Scientist: The target's only tryptophan sits in a helix at the site our nanobody is designed against. The target is an HTH marR-type domain-containing protein.

Target sequence: MTRSTLEAAVAANHELFMQTGDRIEAVLTEHGLTPATAQALWAIDPDQAPPSMKTLAGRLYCNAPNLSFVMNQLTDRGLVERSADPADRRSRVVALTDDGRRVRAAVIEATLALTPFARLGDEELRQLVDLLGKALEPAAEGA

Starting nanobody, numbered sequentially along the chain: DVQLQASGGGSVQAGGSLRLSCVASQNNVNFFLVGWYRQVPGSQRERVALIILDEIYYAGSVEGRFTISRDNAKNSIYLQMNNLKPEDSAVYYCRAGEGQDYWGQGTQVTVSS

A model of the two together, with the target as the first chain:
């Protein structure tokens, strides 16, 4: 792979991200969301045990103050609730409210409908996910 | 913080079967990706099987013989290994990723001819 091919991949990935953000903007605005609060909402899986704040910070690649700010916005809108972890009273977990589940589903649905990836067929998407999975493998061995 | 505990390795004759398990310390997390990797001394760790959301991928050398699965309610990832061959001998590591990568400590699989 030449330097220009790698640069093209970086540029294409950035363009896909920017176009997706642009195309879902109206849905986010309808629900009073920003890109940051939408990403946080998406990161909370309603079919799983509520994650801790520490887990969410890792998922979102953000520091504790930024995460707290985002969670306060979601709480103020009635989309999430924070509570003590029943297994560890020193930590807090974050759960979706009923409205949080509904809004999260709407954001995901809009993203899947509007993403430029939706132009690709099933076989192409499978190949893409395999390549992205390879790119996401860590370079170093062992934990 | 998430810790992964791998188990189920052992010694088996060629043609045999083993089932590897990997249990996450944090309850009921739906990792973006989960996988099994293997390593023999002196080689790089190689992918054996990977789940990204609901898409499953296998290395060509194990396809048709190995099956990866997950049980989110039990916080567990499994690798069913059938028709084992001596070249499958390795330390097997589970992996889970959700913003950062977590790895199990490894479980030894030894297949004798």
């Amino acid at each position: 792979m030449t330097r220009s091919t790698l640069e093209a991949a970086v540029a294409a990935n950035h363009e896909l991200f920017m176009q997706t953000g642009d195309r879902i903007e109206a849905v986010l605005t309808e629900h009073g969301l920003t890109p940051a609060t939408a990403q946080a909402l998406w990161a909370i899986d309603p079919d799983q045990a509520p994650p801790s704040m520490k887990t969410l910070a890792g998922r979102l690649y953000c520091n504790a103050p930024n995460l707290s700010f985002v969670m306060n916005q979601l709480t103020d809108r009635g989309l999430v609730e924070r509570s003590a972890d029943p297994a560890d009273r020193r930590s807090r977990v974050v759960a979706l409210t009923d409205d949080g589940r509904r809004v999260r589903a709407a954001v995901i649905e809009a993203t899947l409908a509007l993403t430029p990836f939706a132009r690709l067929g099933d076989e192409e998407l499978r190949q893409l996910v395999d390549l992205l999975g390879k790119a996401l493998e860590p370079a170093a061995e062992g934990a | 913080d998430v810790q992964l505990q791998a188990s189920g390795g052992g010694s088996v004759q060629a043609g045999g079967s083993l089932r590897l398990s990997c249990v996450a310390s944090q309850n009921n997390v739906n990792f973006f990706l989960v996988g099994w990797y293997r390593q023999v001394p002196g080689s790089q760790r190689e992918r054996v099987a990977l789940i990204i959301l609901d898409e499953i991928y296998y290395a060509g050398s194990v396809e048709g013989r190995f099956t990866i699965s997950r049980d989110n309610a039990k916080n567990s990832i499994y690798l069913q290994m059938n028709n084992l061959k001596p070249e499958d001998s390795a330390v097997y590591y589970c992996r889970a990723g959700e913003g950062q990568d977590y790895w199990g400590q490894g479980t030894q699989v030894t297949v004798s001819s």

Colleague: The structures and effects we discuss all come from models, and none has been checked by experiment.

Scientist: The first round is V29E in CDR1, where the binder's valine makes a backbone hydrogen bond to target Q48. Which way would binding move?

Colleague: Downward, the model predicts. No reliable pose emerges, so the cause is unclear, and the starting nanobody remains our working design.

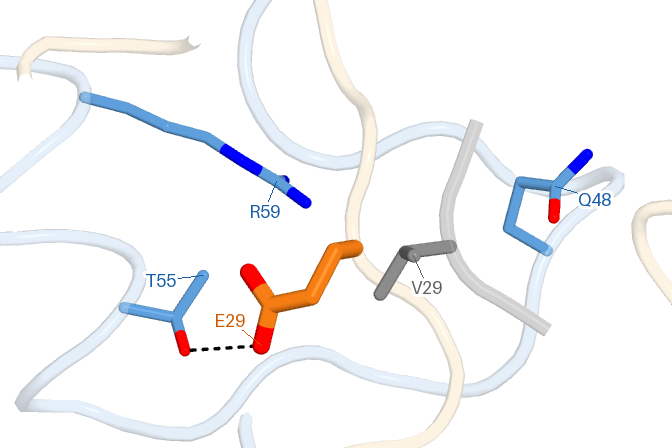
V29E near target Q48, T55 and R59, with the old side chain gray, the new one orange and target residues blue. Only one of the repeated predictions is pictured each time, with dashes for its possible hydrogen bonds; the text follows the consensus of the predictions, so the two can differ.

Scientist: Next, V29S comes with I52Q in CDR2, where the isoleucine rests against target V129. True or false: the pair would favor binding.

Colleague: False; predicted binding falls sharply, again without a dependable pose. Both mutations make nonpolar side chains polar, but we cannot divide the blame.

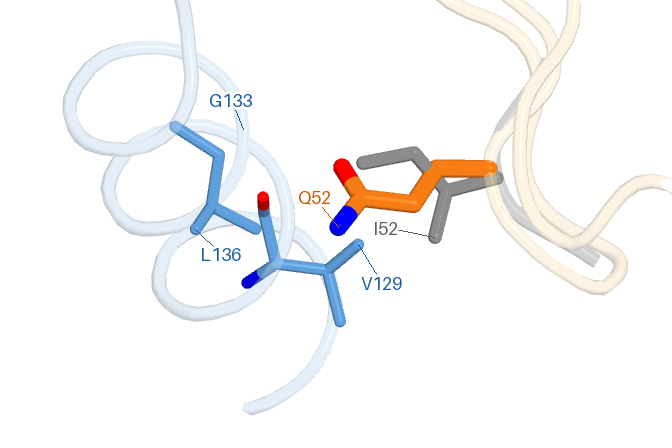
I52Q, laid onto the earlier pose, near target V129, G133 and L136.

Scientist: In CDR3, G97 has no consistent target contact. Should G97K count as a gain-of-binding variant?

Colleague: Yes, the predicted gain is large, and it becomes the working design. The lysine only grazes target Y61, which hardly explains so much. Replacing glycine might also steady the loop.

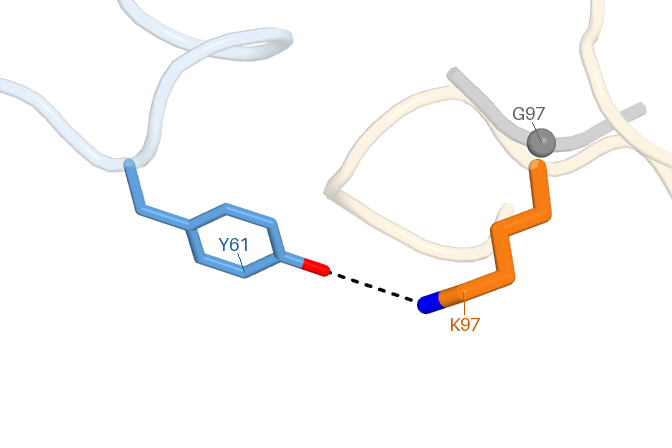
G97K beside target Y61.

Scientist: N28 in CDR1 lies against target A49. Does N28F leave binding intact?

Colleague: No, it impairs modelled binding. The ring finds no steady partner. Binder Q100 gains contact with target G58, but binder N30 loses its hydrogen bond to target D45 and its packing against Q48, and binder E98 loses its salt bridge to target R59. The bulk may unsettle neighboring loops.

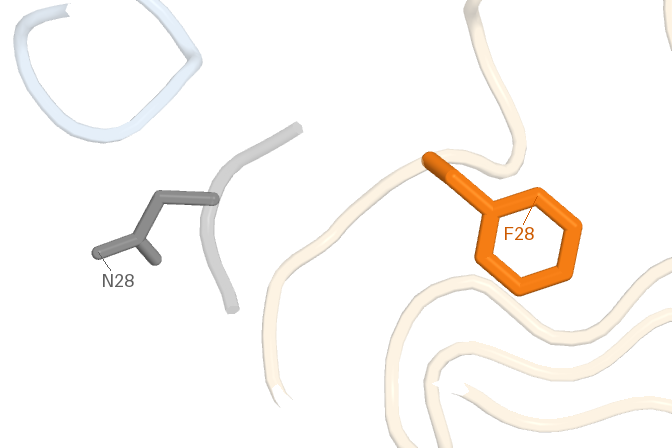
N28F, with the old binder laid onto the new pose and no target residue within drawing range.

Scientist: The backbone of G99 in CDR3 hydrogen-bonds to target Y61. Does G99L weaken or strengthen the association?

Colleague: It weakens it greatly in the prediction, leaving no trustworthy pose. Perhaps this turn needs glycine's flexibility or lacks room for leucine.

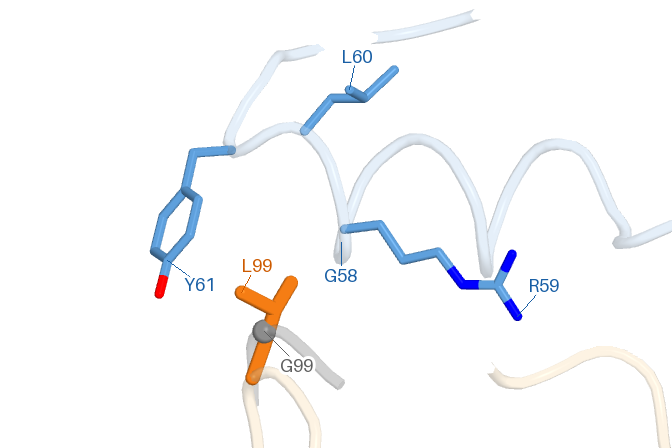
G99L near target G58, R59, L60 and Y61.

Scientist: N30 in CDR1 hydrogen-bonds to target D45 and touches Q48, while the backbone of I56 in CDR2 bonds to target R126. With N30I and I56D, where would binding go?

Colleague: Downward, by the model. The Q48 contact and backbone bond survive, but isoleucine cannot hydrogen-bond to D45. That is a plausible cost, though the aspartate could contribute too.

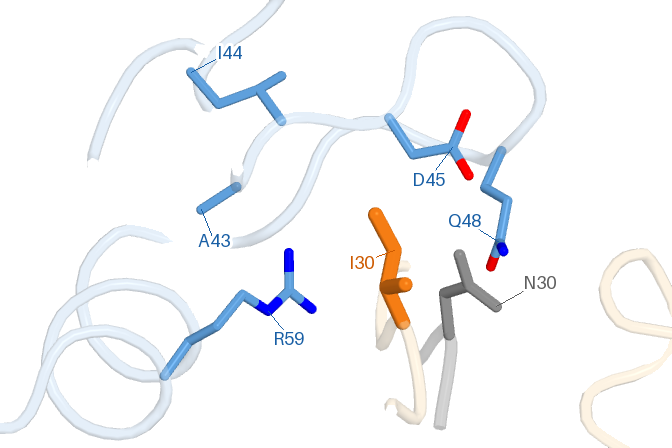
N30I near target D45, Q48 and R59.

Scientist: Back to binder I52, against target V129. True or false: I52L would favor binding.

Colleague: False; computed binding drops steeply. Leucine still touches V129, so the contacts don't explain it. Isoleucine's branching near the backbone may give a fit that its isomer cannot copy.

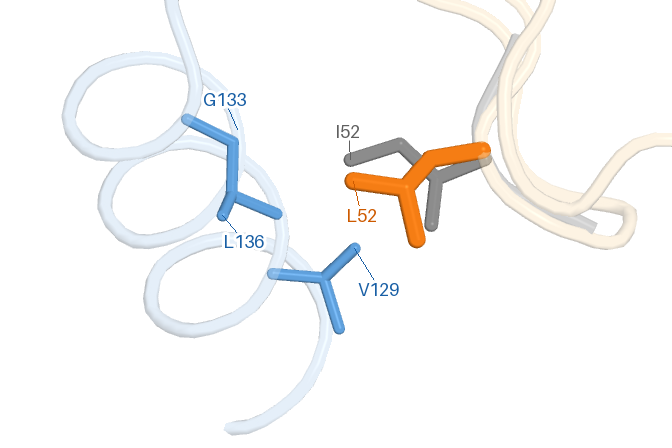
I52L near target V129, G133 and L136.

Scientist: At that same V129 contact, is I52H a gain-of-binding variant?

Colleague: No, the predicted loss is large, with no convincing pose. Together with leucine, this suggests the spot selects for shape as well as nonpolar character.

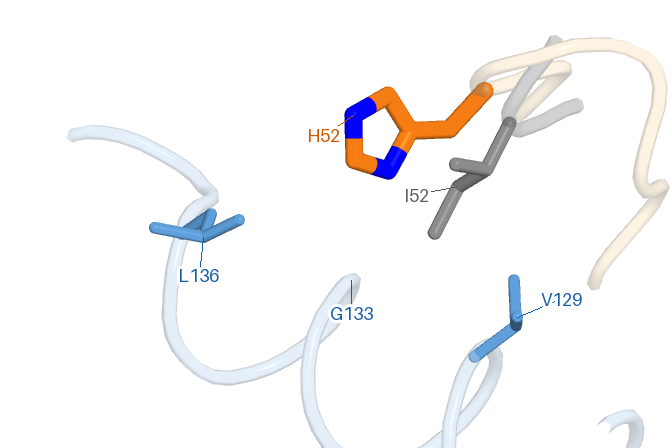
I52H near target V129, G133 and L136.

Scientist: Y57 in CDR2 lies across target R126, V129 and D130 and hydrogen-bonds to the R126 backbone. Q100 in CDR3 skims target G58. Do Y57K and Q100L together leave binding intact?

Colleague: No, they badly impair predicted binding. The lysine forms a salt bridge with D130 and the leucine settles against G58, but the pose shifts. Despite new contacts elsewhere, binder I52 leaves target V129, and framework R47 loses its own bridge to D130. The new ion pair apparently cannot compensate.

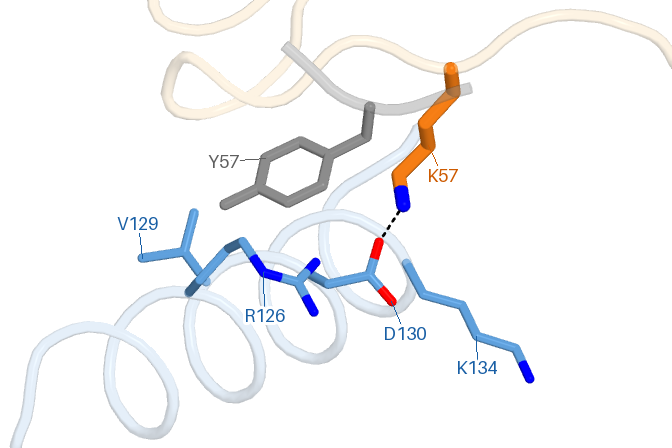
Y57K near target R126, V129, D130 and K134.

Scientist: E55 in CDR2 forms a salt bridge with target R126. Does E55D weaken or strengthen the association?

Colleague: It weakens it, according to the model. Aspartate keeps the charge but holds no steady contact, probably because it is one carbon too short.

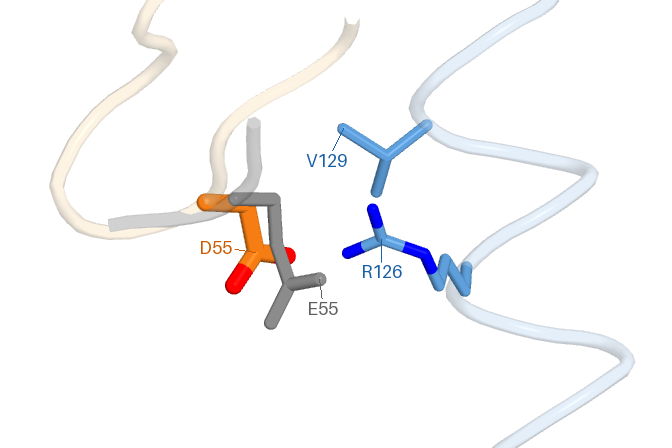
E55D near target R126 and V129.

Scientist: Suppose the working design takes Y57K alone, replacing the ring over target R126, V129 and D130. Which way does binding move?

Colleague: Far downward, in the prediction. Lysine bonds to the R126 backbone and touches D130, but no longer covers V129. Binder E55 and I56 also lose their bonds to R126. A few contacts appear elsewhere, yet the ring seems to support this whole patch.

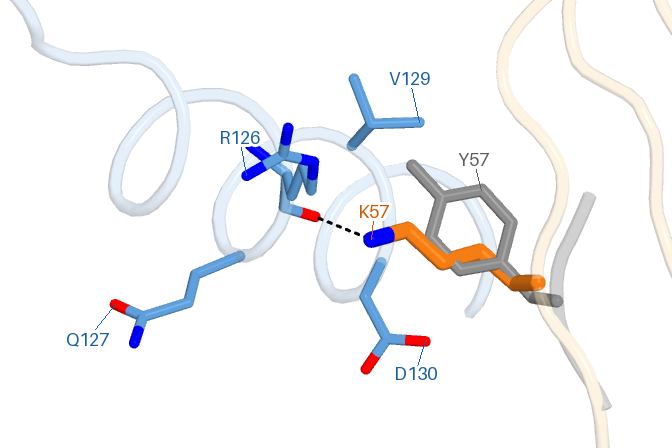
Y57K near target R126, Q127, V129 and D130.

Scientist: E98 in CDR3 leans on target R59 and forms a salt bridge with it. True or false: E98Q would favor binding.

Colleague: False; predicted binding is about the same, so we keep the glutamate. Glutamine retains the packing without the bridge, suggesting that the charge adds little.

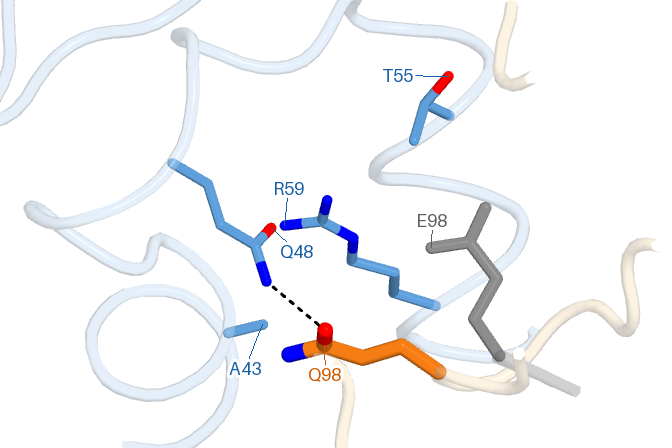
E98Q near target A43, Q48, T55 and R59.

Scientist: Y57F removes the binder tyrosine's hydroxyl, where that residue bonds to the target R126 backbone. Is it a gain-of-binding variant?

Colleague: Yes, it gains in the model and joins the working design. The hydrogen bond goes, but the ring still covers R126, V129 and D130. Binder N28 also trades target A49 for a hydrogen bond to R59. The hydroxyl may not have repaid the cost of shedding water.

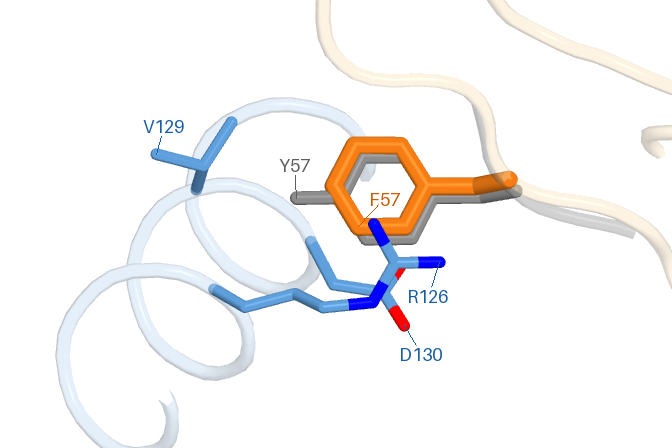
Y57F near target R126, V129 and D130.

Scientist: F32 in CDR1 rests on target L136, and binder E98 still pairs with target R59. Do F32M and E98L leave binding intact?

Colleague: No, they impair computed binding. Methionine only brushes L136, leucine touches R59 without a bridge, and binder N28 loses its bond to R59. Either mutation could be responsible.

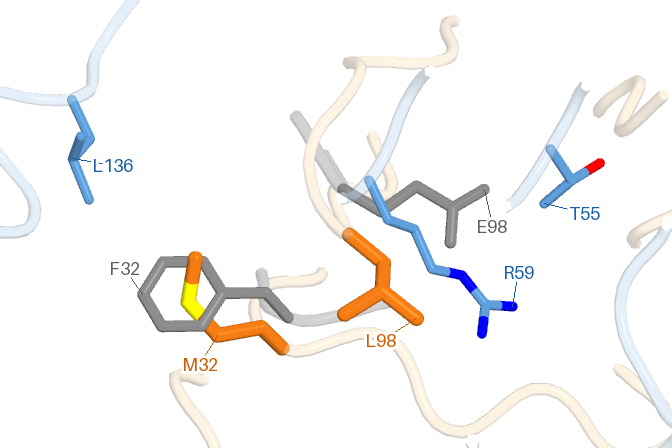
F32M and E98L near target T55, R59 and L136.

Scientist: At those same L136 and R59 contacts, do F32L and E98Y weaken or strengthen the association?

Colleague: They strengthen it, the model predicts, and both enter the working design. The leucine has no steady target contact, while the tyrosine lies against R59. Aromatic rings often stack well with arginine, but neither mutation is tried alone, so the credit goes to the pair.

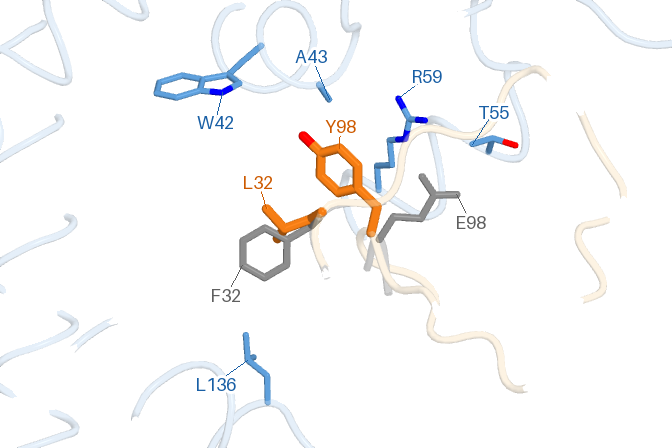
F32L and E98Y near target W42, A43, T55, R59 and L136.

Scientist: Binder F57 spans target R126, V129 and D130. Where would F57L take binding?

Colleague: Downward, by prediction. Leucine touches V129 and D130 but misses R126. Binder R47 also loses its bridge to target E137, and binder G99 its bond to target Y61. A flat ring probably covers this helix better.

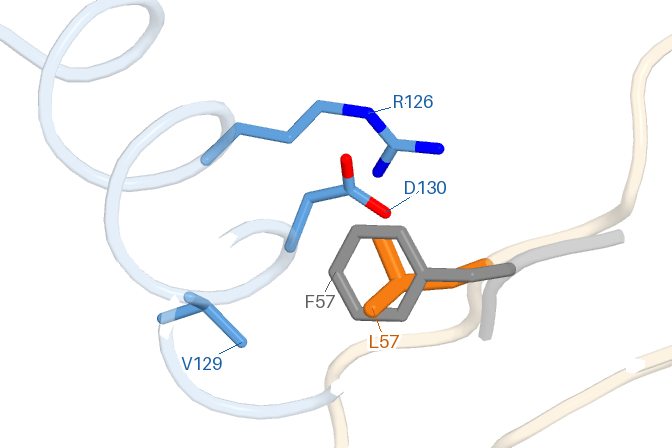
F57L near target R126, V129 and D130.

Scientist: Which design comes out best overall?

Colleague: The one carrying F32L, Y57F, G97K and E98Y. Its predicted binding is far better than the start's, and its modelled interface is confident, with binder K97 now hydrogen-bonded to target Y61.

Final sequence: DVQLQASGGGSVQAGGSLRLSCVASQNNVNFLLVGWYRQVPGSQRERVALIILDEIFYAGSVEGRFTISRDNAKNSIYLQMNNLKPEDSAVYYCRAKYGQDYWGQGTQVTVSS

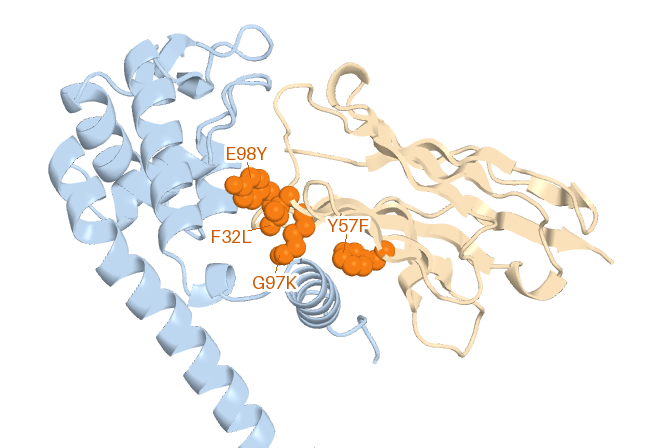
The final complex, with the target pale blue, the binder pale orange and side chains that differ from the start as orange spheres.

Scientist: So what does this target want from a binder?

Colleague: Along the target helix bearing R126, V129 and D130, the predictions favor a binder with phenylalanine at 57, isoleucine at 52 and glutamate's reach at 55. Framework R47 pairs with target D130 and E137, though it is never varied.

Near target Y61, they favor lysine at binder position 97 and glycine at 99. Against target R59, position 98 seems not to need a charge, and tyrosine does well there alongside leucine at 32. In CDR1, they support keeping N28, V29 and the N30 bond to target D45. They disfavor bulk at 28 or 99, glutamate at 29, losing the ring at 57, and even the conservative I52L and E55D.